# Substitutions in a nanobody against a MafI family immunity protein

The starting design was a 125-residue nanobody modelled against a bacterial MafI family immunity protein, with CDR3 lying across a largely helical surface and CDR1 and CDR2 beside it. All structures and binding outcomes described here came from computation, and none was measured.

Target sequence: MLKNSNIRLVKVIIDLAIFLEFTSEELLNPDSAIETMEQMAAELQLLNDDEKQEVIKLFQDLSDNYTGEAYDYVKGLPEFLGLI

Starting nanobody: QVQLVESGGGSVQAGGSLRLSCAASGSISGIRAMGWFRQAPGKEREGVAALKTSDGSTYYANSVKGRFTVSLDNAKNTVYLQMNSLKPEDTALYYCAAGYMFRGALEHDSQYQYWGQGTQVTVSA

Structure prediction before any mutation:
Amino acid sequence: MLKNSNIRLVKVIIDLAIFLEFTSEELLNPDSAIETMEQMAAELQLLNDDEKQEVIKLFQDLSDNYTGEAYDYVKGLPEFLGLI
Amino acid sequence: QVQLVESGGGSVQAGGSLRLSCAASGSISGIRAMGWFRQAPGKEREGVAALKTSDGSTYYANSVKGRFTVSLDNAKNTVYLQMNSLKPEDTALYYCAAGYMFRGALEHDSQYQYWGQGTQVTVSA
Repeated sequence: MLKNSNIRLVKVIIDLAIFLEFTSEELLNPDSAIETMEQMAAELQLLNDDEKQEVIKLFQDLSDNYTGEAYDYVKGLPEFLGLI
Repeated sequence: QVQLVESGGGSVQAGGSLRLSCAASGSISGIRAMGWFRQAPGKEREGVAALKTSDGSTYYANSVKGRFTVSLDNAKNTVYLQMNSLKPEDTALYYCAAGYMFRGALEHDSQYQYWGQGTQVTVSA
């Protein structure tokens, strides 16, 4: 139960991060997208070391569900978000 | 965790050519954008060229389109800026940058996480 909710939450974070990068600039202002990513990173960096390692593993496990450009982007998210 | 080192700057007369290099090292996995920016004295830093690492697509500021070419050597993790038909207004400090998002890569320097120290290009009349 706790493990499944963490998987769902990390999936949501990934899909939001994808939205911020891949949505057209006409629909989403680049500065707003960048600022939102920075805010997400700041919150995730409040996790303790053990919690960060759990989240990193979930990013890695879930990355296999993505393909093409999205896969490459998701593989880089832990470093981009400051978890690594 | 990414280090960028520019080289190839110098002085040249108008109409001449220069080739800038930017060697990337460290944890480059996940980098989606490589870009070149420049800043002339008293002016804001501006985007010159950007390259999307996923497919090699290139994008240029209107002021350099047709004269400058950005390219990537994946084997050496080095991005190049070939500058032809140089003009005095191209005089600036040129920076290499790398980021995890490609969004706004040409217009928005704030999306780049890593920056080189810059290499000077001077074009005399």

Residues are numbered sequentially along each chain, without an antibody numbering scheme. The site combined acidic target residues (E21, D31, E69, E79) with nonpolar ones (L20, I34, M37, F80). Binder R32 and K52 formed salt bridges, M101 lay against the nonpolar group, and R103 hydrogen-bonded to the target backbone. Each trial altered the best binder so far, called the template.

1. As a result of Y100H, predicted affinity decreased. In CDR3, Y100 had hydrogen-bonded to target E79 and rested against E79 and F80. Histidine offers a smaller, more polar ring, but the variant could not be placed reliably, so what that ring did here was unknown.

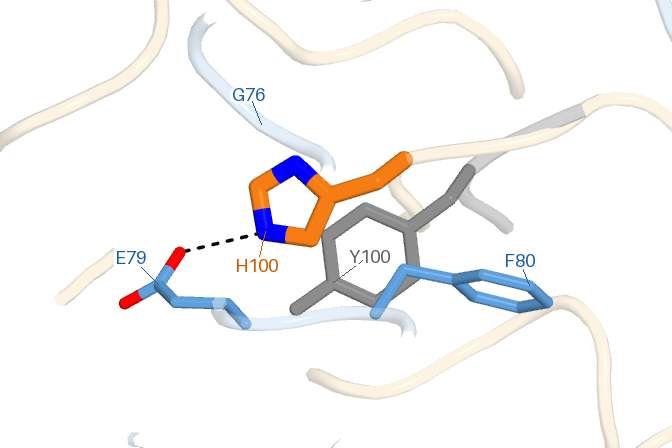
Y100H beside target G76, E79 and F80, with the old side chain gray, the new one orange and target residues blue. The close-ups each come from a single predicted structure, whose polar contacts are dashed; the text follows the consensus of the predictions, so the two can differ.

2. The M101R+Q113E variant was predicted to bind less favorably than the template. These CDR3 residues had both contacted target F80, and M101 also met L20, E21 and M37. No dependable arrangement emerged. Charges may have been costly beside this mostly nonpolar patch, though neither substitution was tested alone.

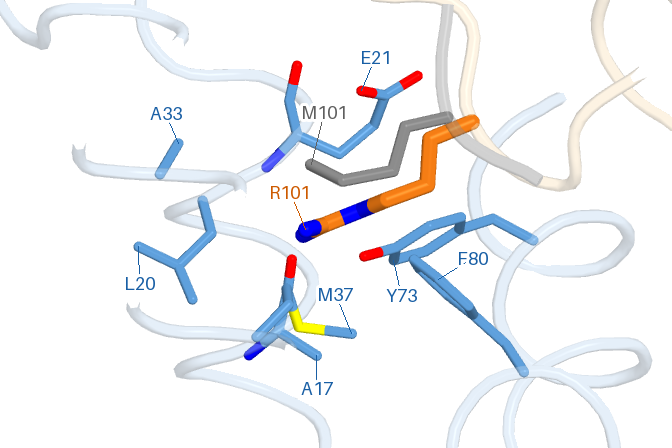
M101R laid onto the earlier design's pose, near target L20, E21, M37 and F80.

3. What R32P produced was weaker predicted binding. From CDR1, R32 had formed salt bridges with target E21 and E69 and lain against F22 and Y73. The variant's position was uncertain. Proline lacks arginine's charge and reach and constrains the backbone, any of which could have mattered.

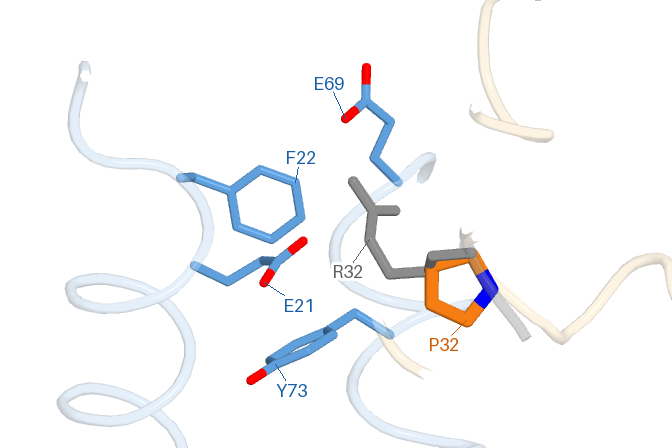
R32P with target E21, F22, E69 and Y73.

4. With R103F+Q111F, the modelled binder held the target less firmly. In CDR3, R103 had hydrogen-bonded to the backbone of target L20, T23 and L28, while Q111 touched I34. The complex was not clearly defined. A phenylalanine side chain cannot make such bonds, a plausible cost, although added bulk at 111 might also have contributed.

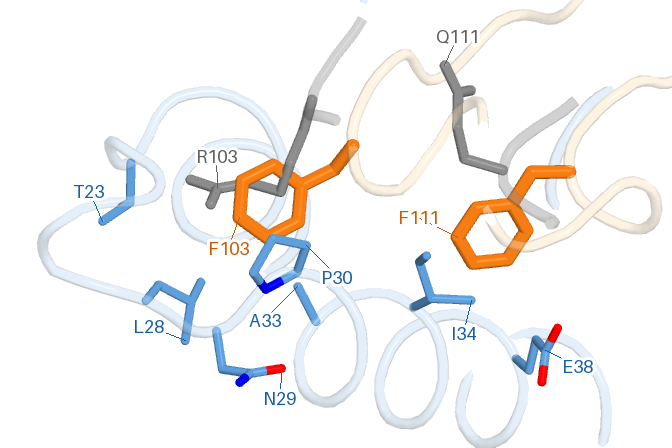
R103F+Q111F near target T23, L28, P30 and I34.

5. As a result of S29K+R32H, both in CDR1, computed affinity fell. S29 had only grazed target E79, whereas R32 had paired with E21 and E69. No reliable placement was found. The shorter, mostly neutral histidine would be a poor partner for those acids, but its effect could not be separated from the lysine's.

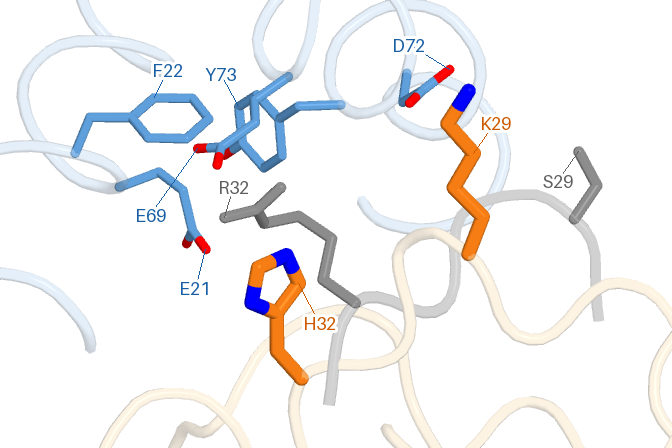
S29K+R32H near target E21, F22, E69 and Y73.

6. In the modelled complex, the S54R variant was predicted to bind less favorably than the template. In CDR2, S54 had sat against target E69 and hydrogen-bonded to it. Arginine is complementary in charge, yet the variant had no well-defined position. The close approach to E69 may have left room only for a small side chain.

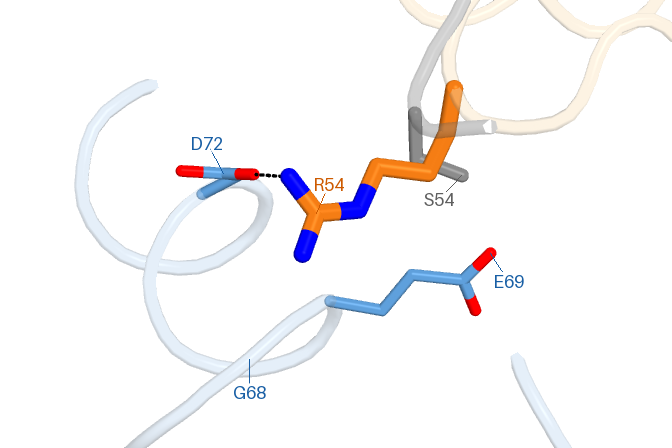
S54R with target G68, E69 and D72.

7. Y59K produced tighter predicted binding. Y59, in CDR2, had made no consistent target contact, whereas K59 formed a salt bridge with E25 in a target loop. The long, positive side chain apparently recruited another acid from a position that had little to lose. This variant became the template.

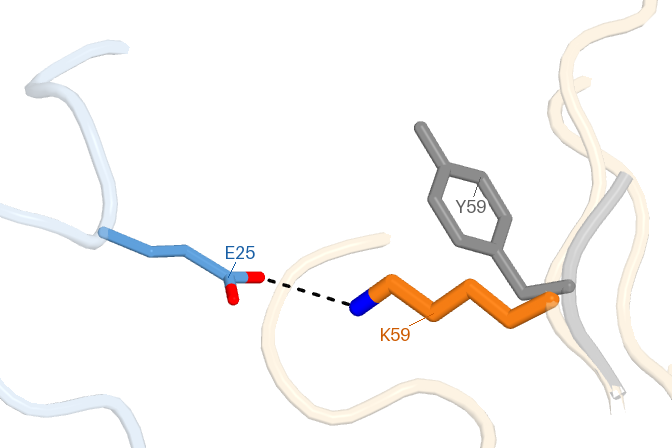
Y59K and target E25, with the old binder laid onto the new pose.

8. With R103Y, the binder was predicted to hold the target far less firmly. R103 had hydrogen-bonded to the backbone of target L20, E21, T23 and L28, and the tyrosine variant could not be positioned with confidence. This single substitution suggested that the arginine was an anchor: its guanidinium group can engage several backbone carbonyls at once, which a lone hydroxyl cannot.

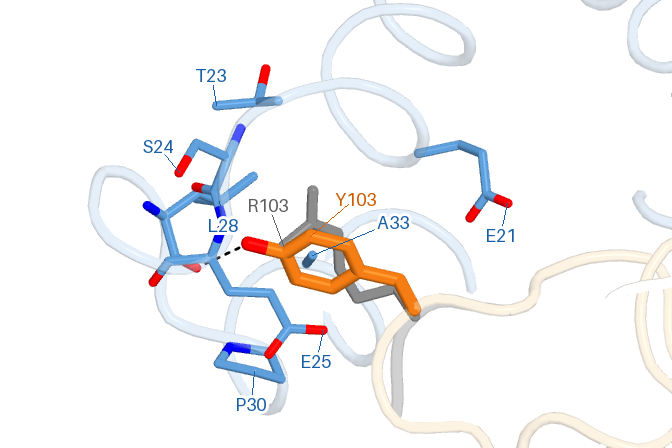
R103Y near target E21, T23, L28 and P30.

9. After M101G, predicted affinity roughly held. Methionine's contacts with target L20, E21, M37 and F80 shrank to faint ones with E21 and F80. Binder Y100 lost its hydrogen bond to target E79, and R103 lost some contacts. Meanwhile, binder K52 gained a salt bridge to target E69 and Q111 settled against F80, perhaps compensating. Methionine seemed dispensable, but the template was unchanged.

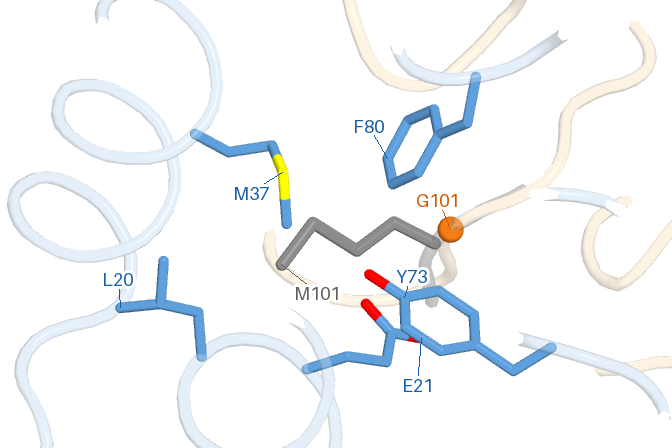
M101G with target L20, E21, M37 and F80.

10. The S27D variant was computed to bind about as favorably as the template. S27, in CDR1, had brushed target E79, and aspartate brought a like charge near that acid. A new backbone hydrogen bond from binder Q1 to E79 may have offset the repulsion. The substitution was not retained.

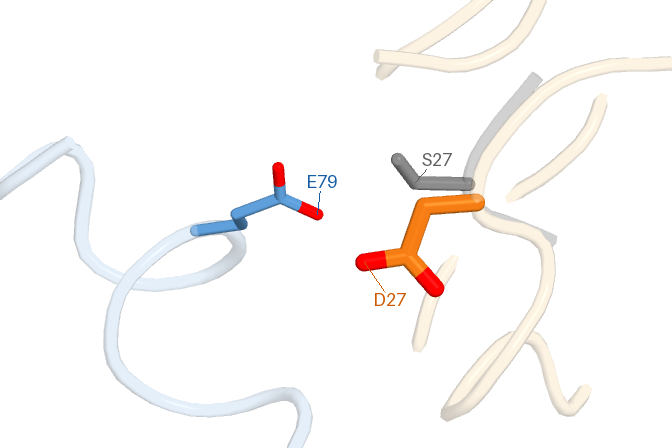
S27D beside target E79.

11. R32L+M101G left predicted binding essentially unaltered. L32 kept contact with target E21 and F22 but lost Y73 and arginine's salt bridges, while G101 scarcely reached E21 and F80. Binder K52 gained a salt bridge to target E69, possibly standing in for R32. The contacts did not fully explain why so much loss was tolerated, and the template stayed as it was.

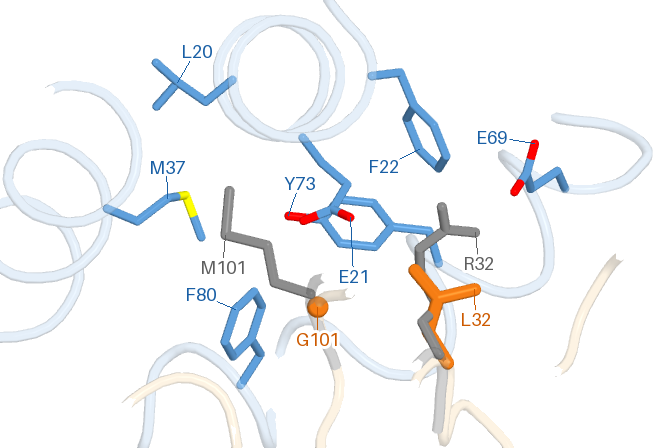
R32L+M101G near target E21, F22, M37, E69 and F80.

12. With Y100H+Q111P, the modelled binder held the target far more firmly. H100 preserved tyrosine's contacts with target G76, E79 and F80, including the hydrogen bond to E79. P111 rested against target I34, which glutamine had only skimmed. Binder R103, S110 and Y114 gained contacts with target A33, E38 and E79, respectively, although R103 lost one with L28. Proline may have stiffened CDR3 in a favorable shape. Y100H alone had fared worse on an earlier template, but Q111P was never tested alone, so the gain belonged to the pair. Both were carried forward.

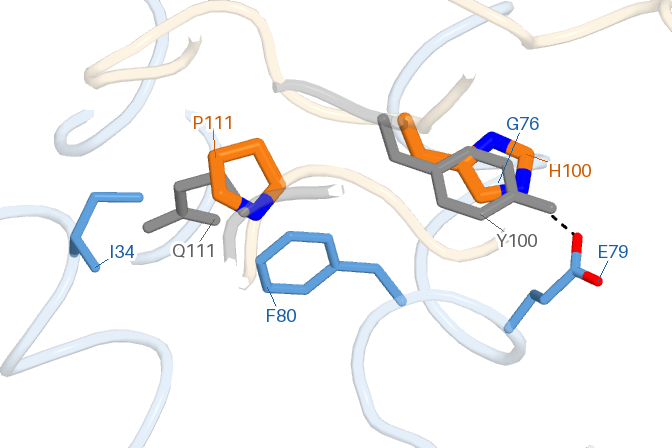
Y100H+Q111P with target I34, G76, E79 and F80.

13. After G30H, computed affinity remained about level. G30, in CDR1, had hardly met target D72, whereas histidine hydrogen-bonded to it and lay against K75. Binder R32 also gained contact with target E69. These additions did not explain the flat result, and the substitution was not kept.

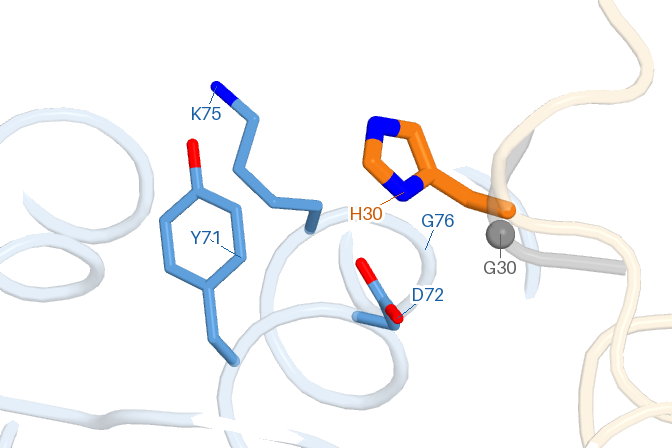
G30H near target D72 and K75.

14. In simulations, the M101V variant was predicted to bind far more favorably than the template. Valine retained target M37 and F80 while giving up L20, E21 and I34. Binder R103 gained a salt bridge to target E25 and contact with I34 but lost its hydrogen bond to L28, and binder H100 lost contact with target F80. A compact, branched side chain may have filled the nonpolar patch while letting its neighbors settle better. This variant became the template.

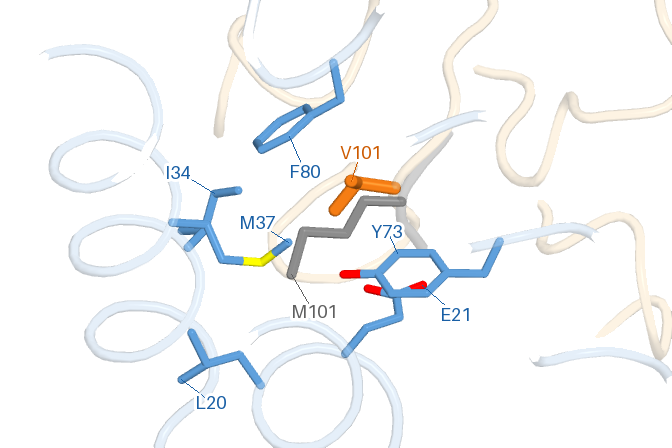
M101V with target L20, E21, I34, M37 and F80.

15. What R32L produced was weaker predicted binding. Arginine's salt bridges to target E21 and E69 disappeared, and leucine made only a glancing contact with Y73. Binder K52 again paired with target E69, apparently not enough to compensate. R32L had been tolerated alongside G101 in trial 11, so its cost seemed to depend on the surrounding sequence.

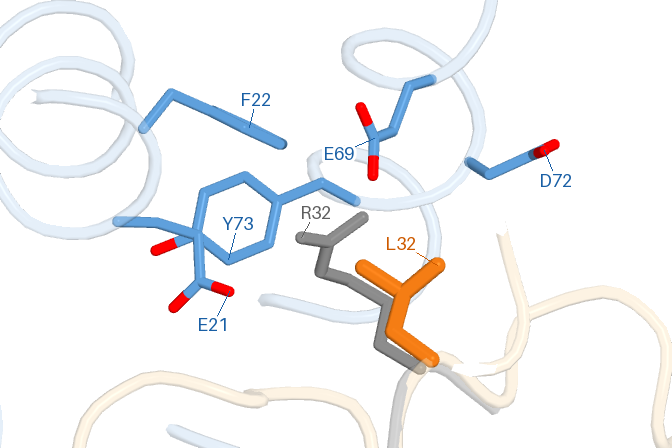
R32L with target E21, F22, E69 and Y73.

16. With V101L+F102S, the binder was expected to hold the target far less firmly. In CDR3, L101 kept target M37 and F80 and added Y73, while S102 kept phenylalanine's backbone hydrogen bond to target E21 and added another bond to it. However, binder S54 lost its hold on target E69, and the R103 backbone lost its hydrogen bond to E21. A larger residue at 101 or removal of the ring at 102 may have shifted the loops.

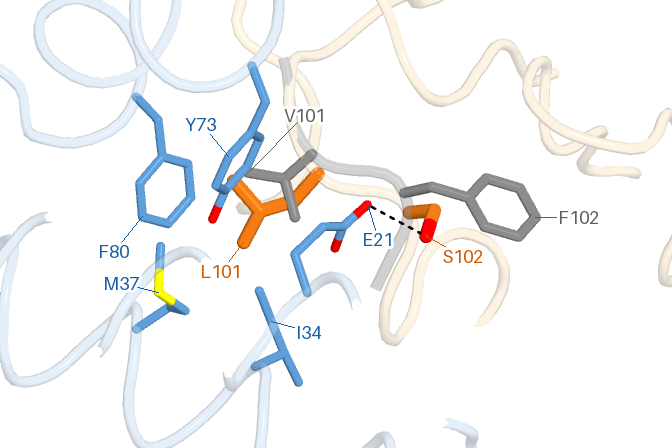
V101L+F102S near target E21, M37, Y73 and F80.

17. As a result of S54V+G104Y, predicted affinity decreased sharply. S54 had hydrogen-bonded to target E69, and G104, in CDR3, had lightly touched target I34. The variant's placement was unresolved. Valine lacks serine's hydroxyl, and tyrosine could have crowded or strained the loop beside binder R103, but their effects were not separated.

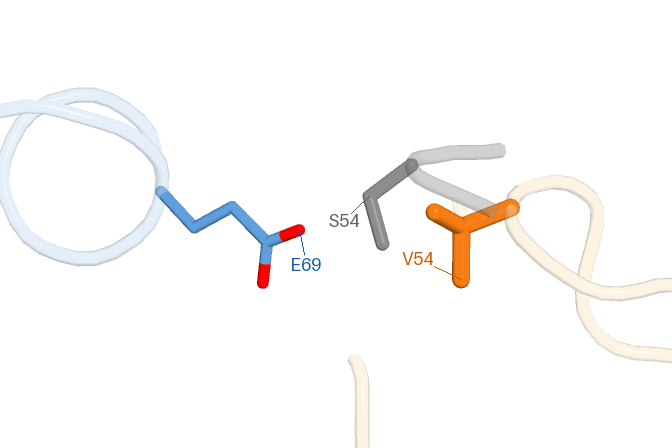
S54V beside target E69.

The best design was the template from trial 14, carrying Y59K+Y100H+M101V+Q111P. It had a confidently modelled interface and was predicted to bind far better than the starting design.

Final nanobody: QVQLVESGGGSVQAGGSLRLSCAASGSISGIRAMGWFRQAPGKEREGVAALKTSDGSTKYANSVKGRFTVSLDNAKNTVYLQMNSLKPEDTALYYCAAGHVFRGALEHDSPYQYWGQGTQVTVSA

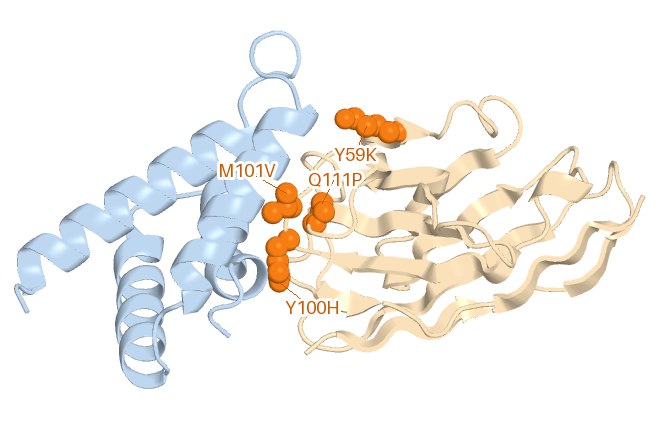
The whole final complex, with the target pale blue, the binder pale orange and side chains that differ from the start as orange spheres.

For this target, the predictions favored long, positive side chains placed to reach its acids: binder R32 for target E21 and E69, and K59 for E25. They strongly favored arginine at binder 103, bonded to the backbone of target L20, E21 and T23. Binder 54 suited a small hydrogen-bonding serine against target E69, and 101 a compact, nonpolar valine against M37 and F80. Binder H100 at target E79 and P111 at I34 were favored as a pair, while the backbone of binder F102 held target E21.

The predictions disfavored aromatic residues at binder 103, arginine at 54 and, in most settings, removal of R32. Charges at 101 and 113, leucine at 101 with serine at 102, and valine at 54 with tyrosine at 104 were disfavored as pairs. Changes at binder 27 and 30 brought no clear gain, and side-chain fit appeared to matter more than simply adding contacts.